# Mutations in a minibinder against coiled-coil-helix-coiled-coil-helix domain-containing protein 7

The target was coiled-coil-helix-coiled-coil-helix domain-containing protein 7 from Sauria.

Target sequence: MTLHRGVIFKVPPQTNIFMPRKLQRLRDHDINPCLVEADASSKCMDKNNYNRDACTLYFLKYKSCKKFWNGIVMQRRKDGIKPDMPTAEEREKILASIGRIPY

Starting binder sequence: QKELTEDDKEVLAELSEFFEQAKPLLEKGMSKEQEKNFKEALIYADLIGFDEVFEKYFELFHKYLERQ

A model of the two together, with the target as the first chain:
């Protein structure tokens, strides 16, 4: 803020918005293992004119997905394995070893 | 209600700032790009469990859609 004698310059409110940096990281498949589930939730909301109750199962599926991968992260931290969150390739191998989607 | 991690608190703060900056656009109208960003922010607020932030801006967004 630069002050002049008797005058204060106001910065106008911003009307041009950016996706927050932390939220942009959630678009990264290596950081958010549940992007497919998030996208499905978003598509459901668009299809149903943002009727949240119509999409409850998609949001629950996302939460189930997050719970599963957080469990994997916790075990990897305990074992000292880096990175904590498996890469997309590692996650495919883990799911293949299970033989089905566990969420 | 689940406990927020330090990362979640940082995301919550960024989402809150994003929505405050976006409020005038709810009155003036949003471009398709701005609408896409607003929708994504809403979805992640709900997915992460920021219920108060989500409910506040979800209601405002619904009013915006009714005008369209």
């Amino acid at each position: 803020m630069t002050l002049h004698r008797g005058v204060i310059f106001k910065v106008p409110p911003q009307t041009n918005i950016f996706m927050p940096r932390k939220l942009q990281r959630l678009r990264d498949h290596d950081i958010n293992p549940c992007l497919v589930e998030a996208d499905a939730s978003s598509k459901c909301m668009d299809k149903n004119n943002y009727n949240r109750d119509a999409c409850t199962l998609y949001f629950l599926k996302y939460k189930s997905c997050k719970k599963f991968w957080n469990g994997i992260v916790m075990q990897r931290r305990k074992d000292g394995i880096k990175p904590d969150m498996p890469t997309a390739e590692e996650r495919e191998k883990i799911l293949a070893s299970i033989g089905r989607i566990p969420y | 209600q689940k406990e927020l991690t330090e990362d979640d608190k940082e995301v919550l703060a960024e989402l809150s700032e994003f929505f405050e900056q976006a409020k005038p656009l709810l009155e003036k109208g949003m471009s398709k790009e701005q609408e896409k960003n607003f929708k994504e922010a809403l979805i992640y607020a709900d997915l992460i469990g920021f219920d108060e932030v989500f409910e506040k801006y979800f209601e405002l967004f619904h009013k915006y859609l009714e005008r369209q």

All structures and outcomes described here were computed, and none was measured in an experiment.

1. Mutating K to Y at position 39, in helix 2 of the binder, gave a far poorer predicted binder than the starting design, which remained the baseline. The lysine had formed a salt bridge with target D46 and rested against target Y50. The variant could not be placed reliably on the target. Tyrosine carries no positive charge, so the loss of the ion pair, the bulk of the ring or both may have been responsible.

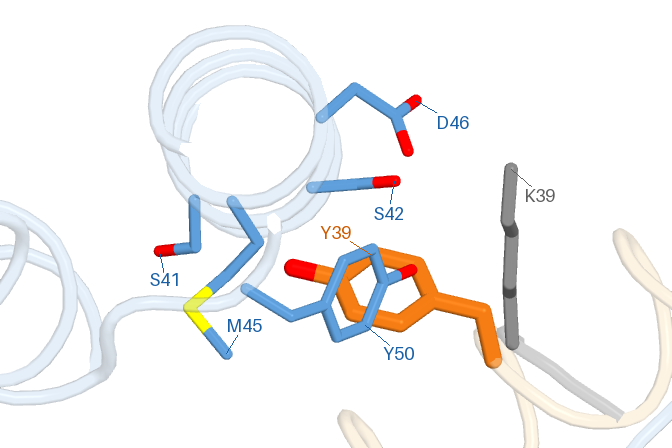
K to Y at position 39, laid onto the baseline pose, with the old side chain in gray, the new one in orange and target S42, M45, D46 and Y50 in blue. The close-ups each come from a single predicted structure, whose polar contacts are dashed; the discussion ignores those that don't recur across predictions.

2. With I to M at position 43, also in helix 2, the design ranked worse and was set aside. Isoleucine had packed against S42, M45 and F59 on the target's helices, whereas the methionine variant had no dependable docking geometry. A compact, beta-branched side chain may fit this surface more readily than a longer, flexible one.

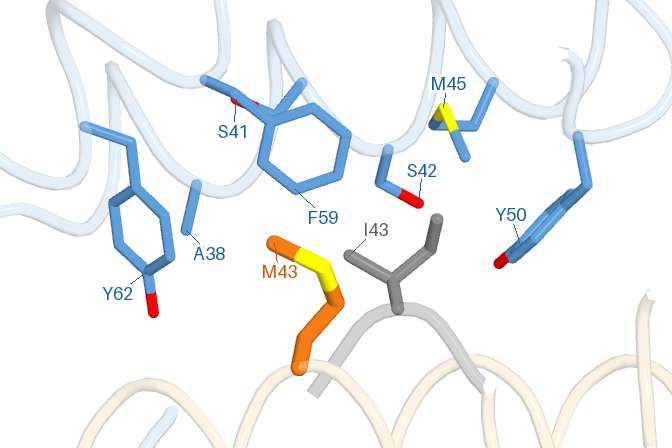
I to M at position 43, with target S42, M45, Y50 and F59.

3. The mutation L to F at position 65, near the end of helix 3, was predicted to be harmful and was not kept. The leucine had made no consistent contact with the target, and the arrangement of the mutant complex was uncertain. The contacts therefore did not explain the decline.

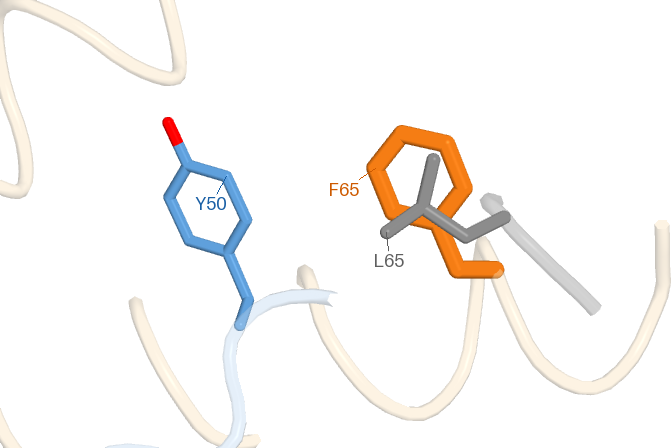
L to F at position 65, with target Y50.

4. Two helix 1 mutations, L to R at position 15 and A to L at position 22, together ranked far worse and were dropped. Binder L15 had lain against target L23, while binder A22 only grazed target I17. No reliable pose emerged for the variant. A charge in a hydrophobic contact could have been costly, as could extra bulk at position 22, but this step did not separate the two.

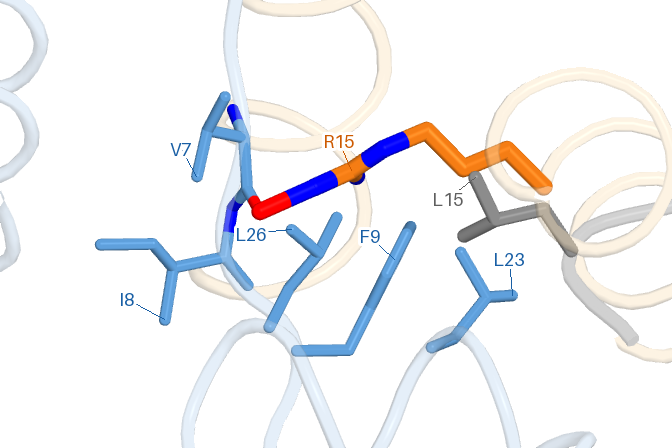
L to R at position 15, with target V7, I8, F9, L23 and L26.

5. Changing A to S at position 22 produced a better predicted binder, which became the baseline. Like the alanine before it, the serine made only marginal contact with I17 in a loop of the target. It added a hydroxyl group while keeping the side chain small, but the contacts offered no reason for the gain.

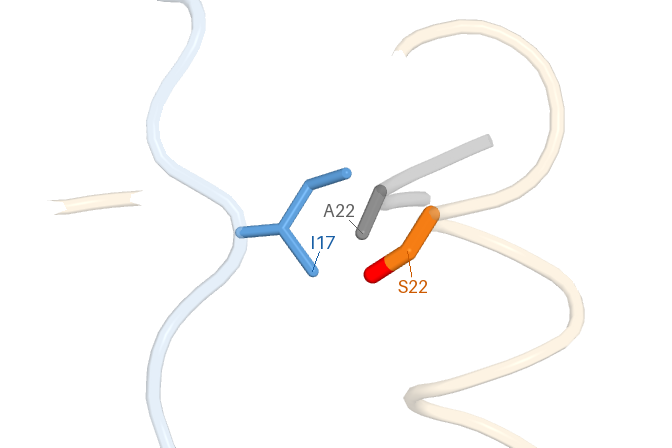
A to S at position 22, with target I17.

6. The design ranked better with G to L at position 49, in the loop after helix 2, and the mutation was carried forward. Neither residue engaged the target steadily. Nearby, however, binder F50 came to pack against target R52 and F59, and binder D51 gained a backbone hydrogen bond with target R52. Packing was lost between binder Y44, D46 and F58 and target A38, R52 and Y50, respectively. Replacing a flexible glycine may have favored a loop conformation that presented its neighbors to the target.

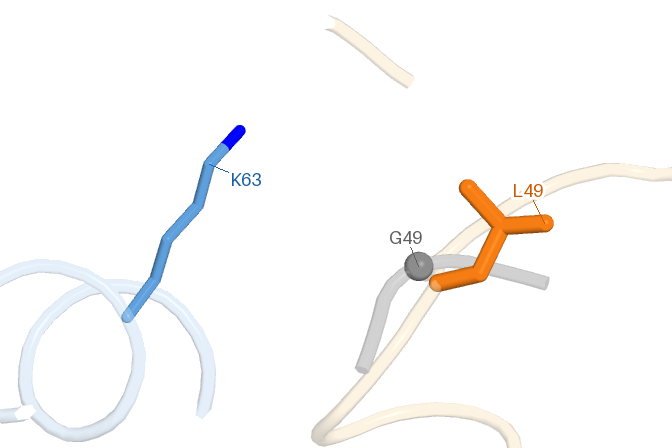
G to L at position 49, with target K63.

7. A variant carrying L to Y at position 47, in helix 2, was predicted to bind far worse and was discarded. Leucine had nestled among target A38, F59 and Y62. Tyrosine instead met target L26 and Y62, and the binder shifted on the target. Binder D51 gained a salt bridge with target K63, but binder V11 lost its contact with target K22, and binder F18 and Q21 lost theirs with target I17. The large, polar-tipped ring probably did not fit the space that leucine had occupied.

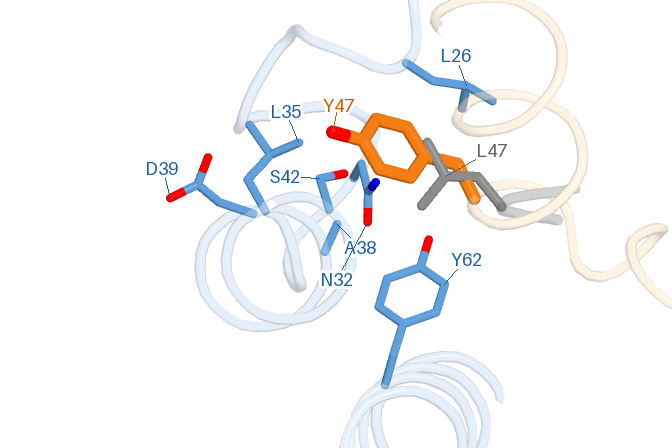
L to Y at position 47, with the earlier binder laid onto the new pose beside target L26, L35, A38 and Y62.

8. Substituting Y to L at position 44, in helix 2, gave a poorer predicted binder, so the tyrosine stayed. Both side chains packed against target L23 and L26, and the differences lay elsewhere. Binder E14 lost its packing and hydrogen bond with target K22, and binder V11 parted from target L26, although binder D7 gained a salt bridge with target K22. The larger ring may have helped to hold the binder so that helix 1 met the target well.

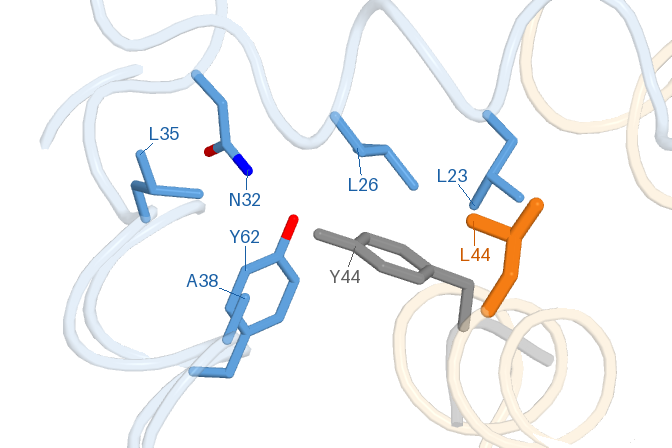
Y to L at position 44, with target L23, L26, L35 and A38.

9. The mutation L to F at position 15 was predicted to be very harmful and was rejected. In the baseline, this helix 1 leucine only brushed target P20 and L23, whereas phenylalanine pressed against both and also reached target K22 and L26. Some contacts formed elsewhere, but binder V11, E40 and F50 lost their packing against target L26, M19 and R52, respectively. The ring seems to have gained local contact at the expense of the wider fit.

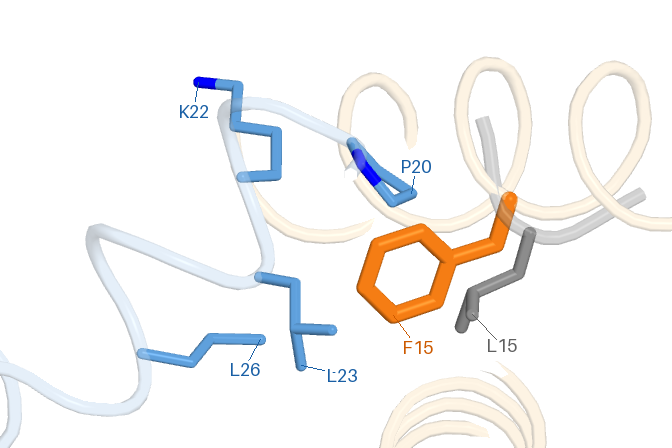
L to F at position 15, with target P20, K22, L23 and L26.

10. Combining I to L at position 43 with I to L at position 48 gave a design that ranked far worse, and neither helix 2 mutation was retained. Binder I43 had contacted target S42, M45 and Y50, while binder I48 lay just within reach of target L26. The variant's placement was uncertain. Leucine matches isoleucine in size but branches one carbon farther out, so shape was the likely cause, although the loss could not be assigned to either position.

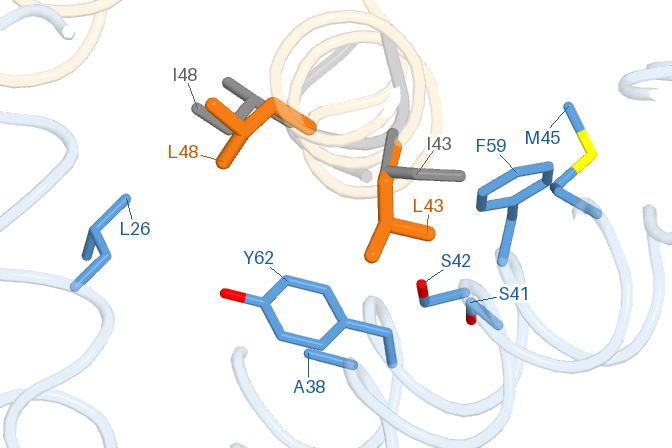
I to L at positions 43 and 48, laid onto the baseline pose, with target L26, S42, M45 and F59.

11. The pair N to E at position 37 and E to D at position 55 was predicted to be helpful, and both joined S22 and L49 in the baseline. In helix 2, binder E37 kept the asparagine's contact with target M19 and added a salt bridge to target R27. In helix 3, binder D55 formed a salt bridge with target R52, which the glutamate had scarcely contacted. Binder D46 also regained its packing against that arginine, while binder Q21 lost touch with target I17. Better pairing with the target's arginines plausibly explained the gain, but neither mutation was tested alone.

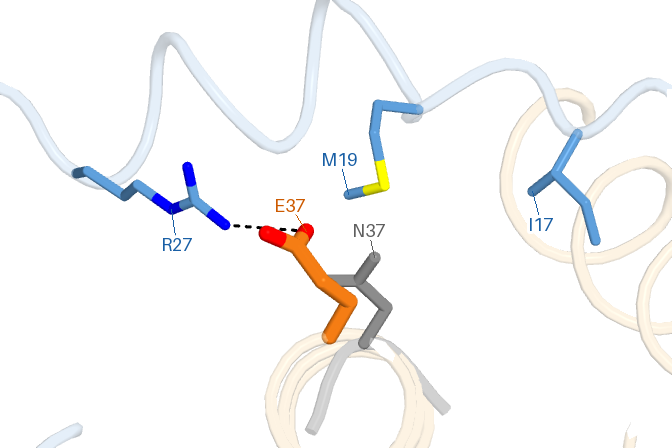
N to E at position 37, with target I17, M19 and R27.

12. After D to Y at position 55, the design was predicted to bind far worse, and the aspartate was kept. Tyrosine lay against target R52 and hydrogen-bonded to target D53, but the salt bridge was gone. Although binder L42 and Y44 made new contacts, binder E14 lost its hydrogen bonds to the backbone of target R21 and K22. A neutral ring was apparently a poor substitute for a carboxylate beside the arginine.

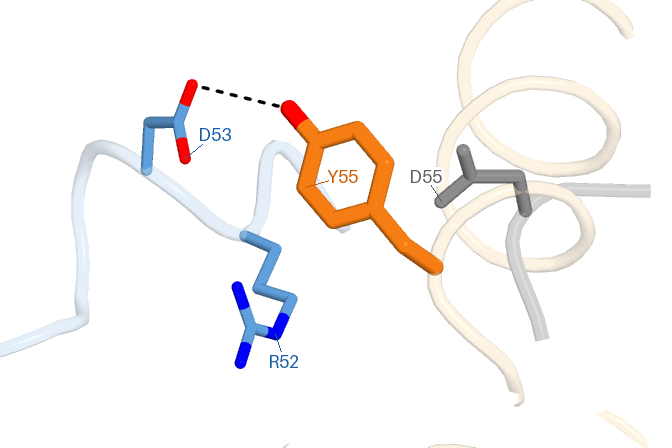
D to Y at position 55, with target R52 and D53.

13. Introducing E to R at position 10 and E to G at position 17, both in helix 1, yielded a far poorer predicted binder and left the baseline unchanged. Binder E10 had formed a salt bridge with target K22, and arginine put a positive charge beside that lysine instead. The binder moved, and its E14 lost hold of target R21 and K22. Position 17 had no persistent target contact in either form. Charge repulsion was a likely cause, though glycine may also have destabilized the helix.

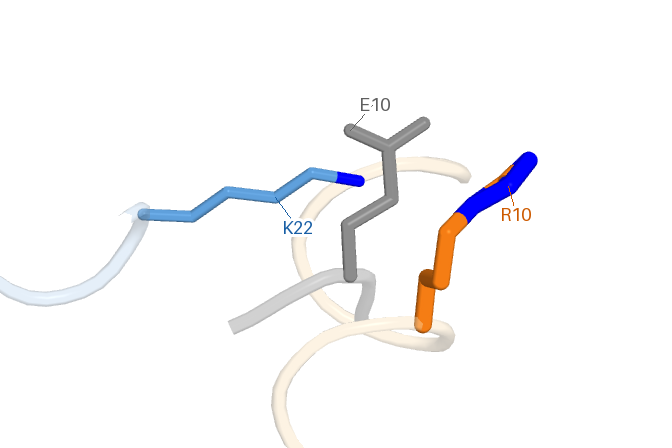
E to R at position 10, with target K22.

14. The combination of E to A at position 14 and L to F at position 65 ranked far worse and was not adopted. In helix 1, binder E14 had packed against target P20 and K22 and hydrogen-bonded to the backbone of target R21 and K22. Binder L65 had only skimmed target N49. The variant gave no trustworthy pose. A carboxylate suits the exposed amides at the start of a target helix, and alanine cannot replace it there. However, the mutation at position 65 had been harmful alone in step 3, so both may have contributed.

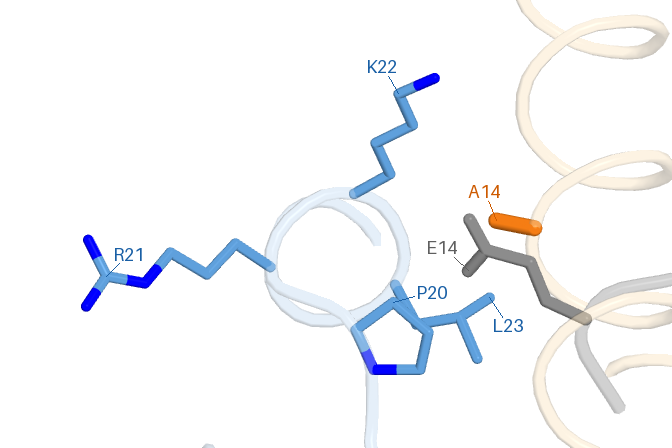
E to A at position 14, with target P20, R21, K22 and L23.

15. The mutation I to V at position 43 was predicted to be harmless, ranking about level with the baseline, which kept its isoleucine. Valine preserved the packing against target S42 and M45 and exchanged target Y50 for S41. Taken with methionine in step 2 and, less directly, leucine in step 10, this suggested that beta branching mattered more here than exact size.

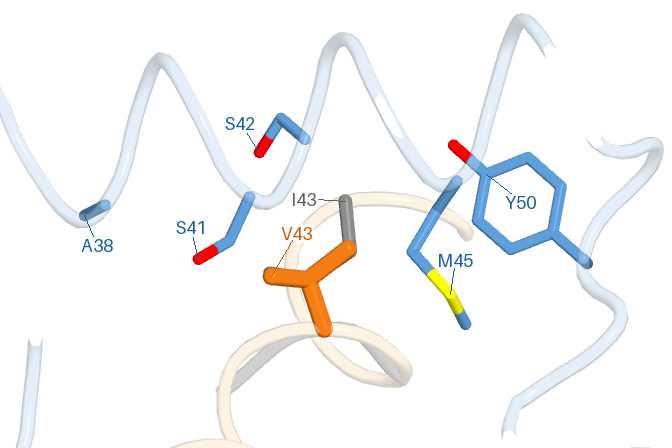
I to V at position 43, with target S41, S42, M45 and Y50.

16. Mutating H to L at position 62, in helix 3, made the design a far poorer predicted binder, and the histidine was retained. It had both packed against Y50, in a target loop, and hydrogen-bonded to that residue's backbone. With leucine, the complex could not be modelled with confidence. An aliphatic side chain can pack but cannot form the hydrogen bond, which may have been important for anchoring helix 3.

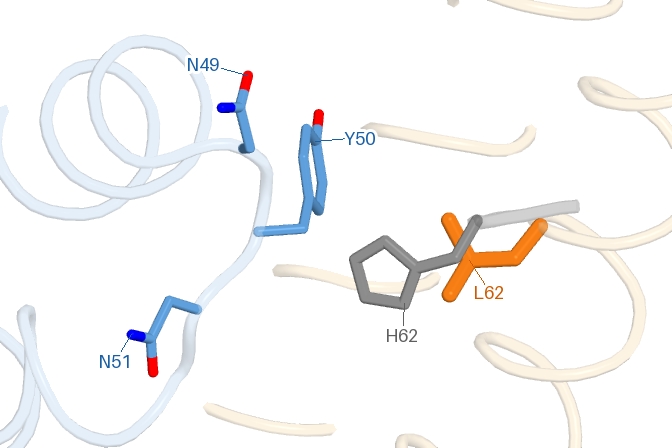
H to L at position 62, with target N49, Y50 and N51.

17. With L to F at position 47, the design ranked far worse and was not carried forward. Phenylalanine kept the leucine's contacts with target A38, F59 and Y62 and added target S41. Binder D7 and K39 gained salt bridges, but binder D46 no longer packed against target R52, nor binder F50 against target T56. These modest changes did not fully account for so large a decline. Together with tyrosine in step 7, the result suggested a site too tight for an aromatic ring.

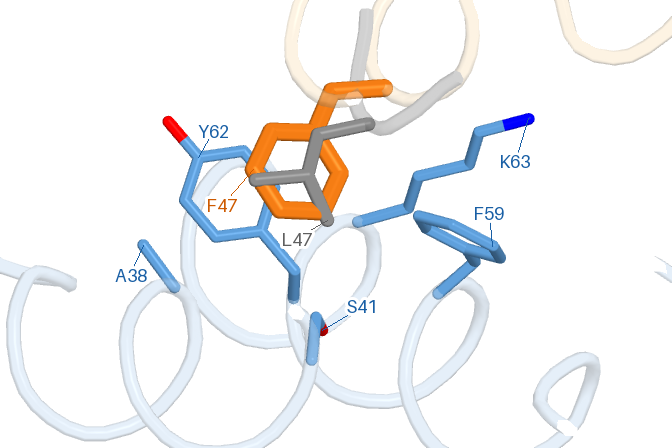
L to F at position 47, with target A38, S41, F59 and Y62.

18. Changing D to H at position 46, in the binder's helix 2, was predicted to be very harmful, and the baseline stood. Histidine still packed against target R52 and F59 but lacked the aspartate's salt bridge to the arginine. In the adjoining loop, binder F50 lost contact with target T56, and binder D51 lost its backbone hydrogen bond with target R52. New contacts from binder K39 and Y44 did not compensate. The negative charge thus appeared to matter beyond simply filling the space.

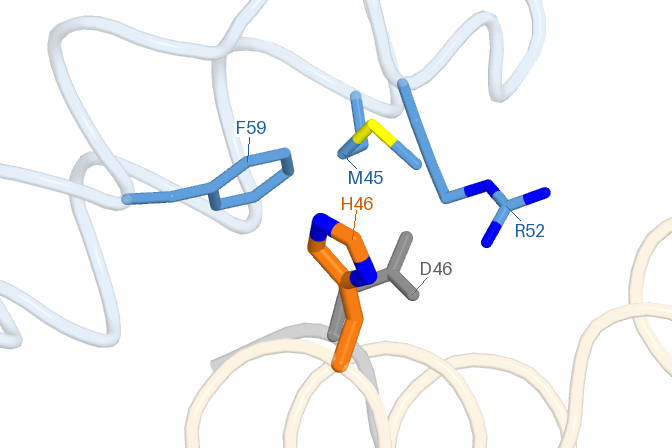
D to H at position 46, with target M45, R52 and F59.

19. A variant with F to Y at position 50 and H to L at position 62 was predicted to bind far worse and was set aside. From the binder's loop, F50 had packed against target R52, T56 and F59, while binder H62 had held target Y50. No convincing pose was obtained. Because the mutation at position 62 had been very harmful alone in step 16, this step said little about tyrosine at position 50.

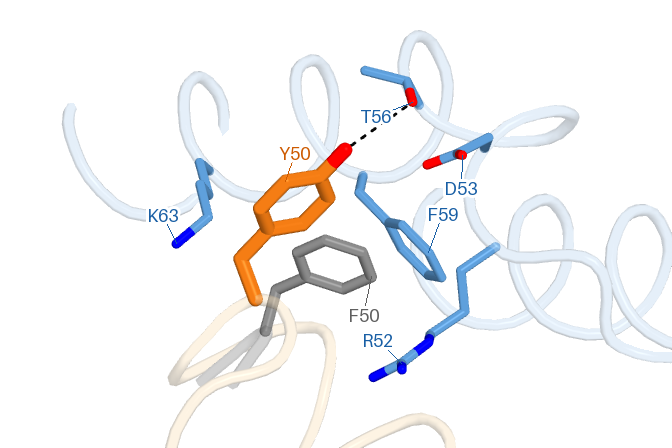
F to Y at position 50, with target R52, T56 and F59.

The best design overall was that of step 11, which carried A to S at position 22, N to E at position 37, G to L at position 49 and E to D at position 55. It ranked far better than the starting design, and its interface was predicted with confidence.

Final binder sequence: QKELTEDDKEVLAELSEFFEQSKPLLEKGMSKEQEKEFKEALIYADLILFDEVFDKYFELFHKYLERQ

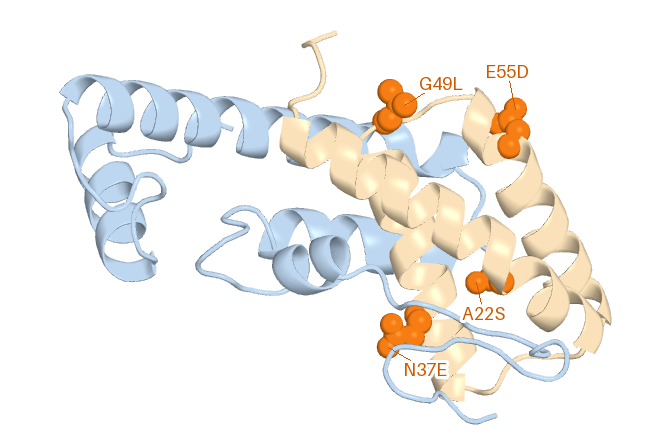
The whole final complex, with the target in pale blue, the binder in pale orange and the side chains that differ from the start as orange spheres.

Overall, the predictions favored a binder that meets this target's basic residues with acidic side chains. Binder E10 paired with target K22, binder E37 and E40 with target R27, and binder D46 and D55 with target R52. They also favored side chains able to hydrogen-bond to the target's backbone, namely binder E14 at target R21 and K22, and binder H62 at target Y50.

At the hydrophobic contacts, the predictions favored a beta-branched isoleucine or valine at position 43 against target S42 and M45, tyrosine over leucine at position 44 against target L23 and L26, and leucine at position 47 among target A38, F59 and Y62. Binder V11, F18, L25, F50, F58 and F61 supplied further packing, though none was mutated alone. Serine at position 22 and leucine at position 49 were preferred despite making little or no target contact. The predictions argued against aromatic rings at positions 15, 39, 47, 55 and 65, methionine at 43, histidine at 46 and leucine at 62. On the weaker evidence of paired mutations, they also disfavored reversing the charge at position 10 or removing it at position 14.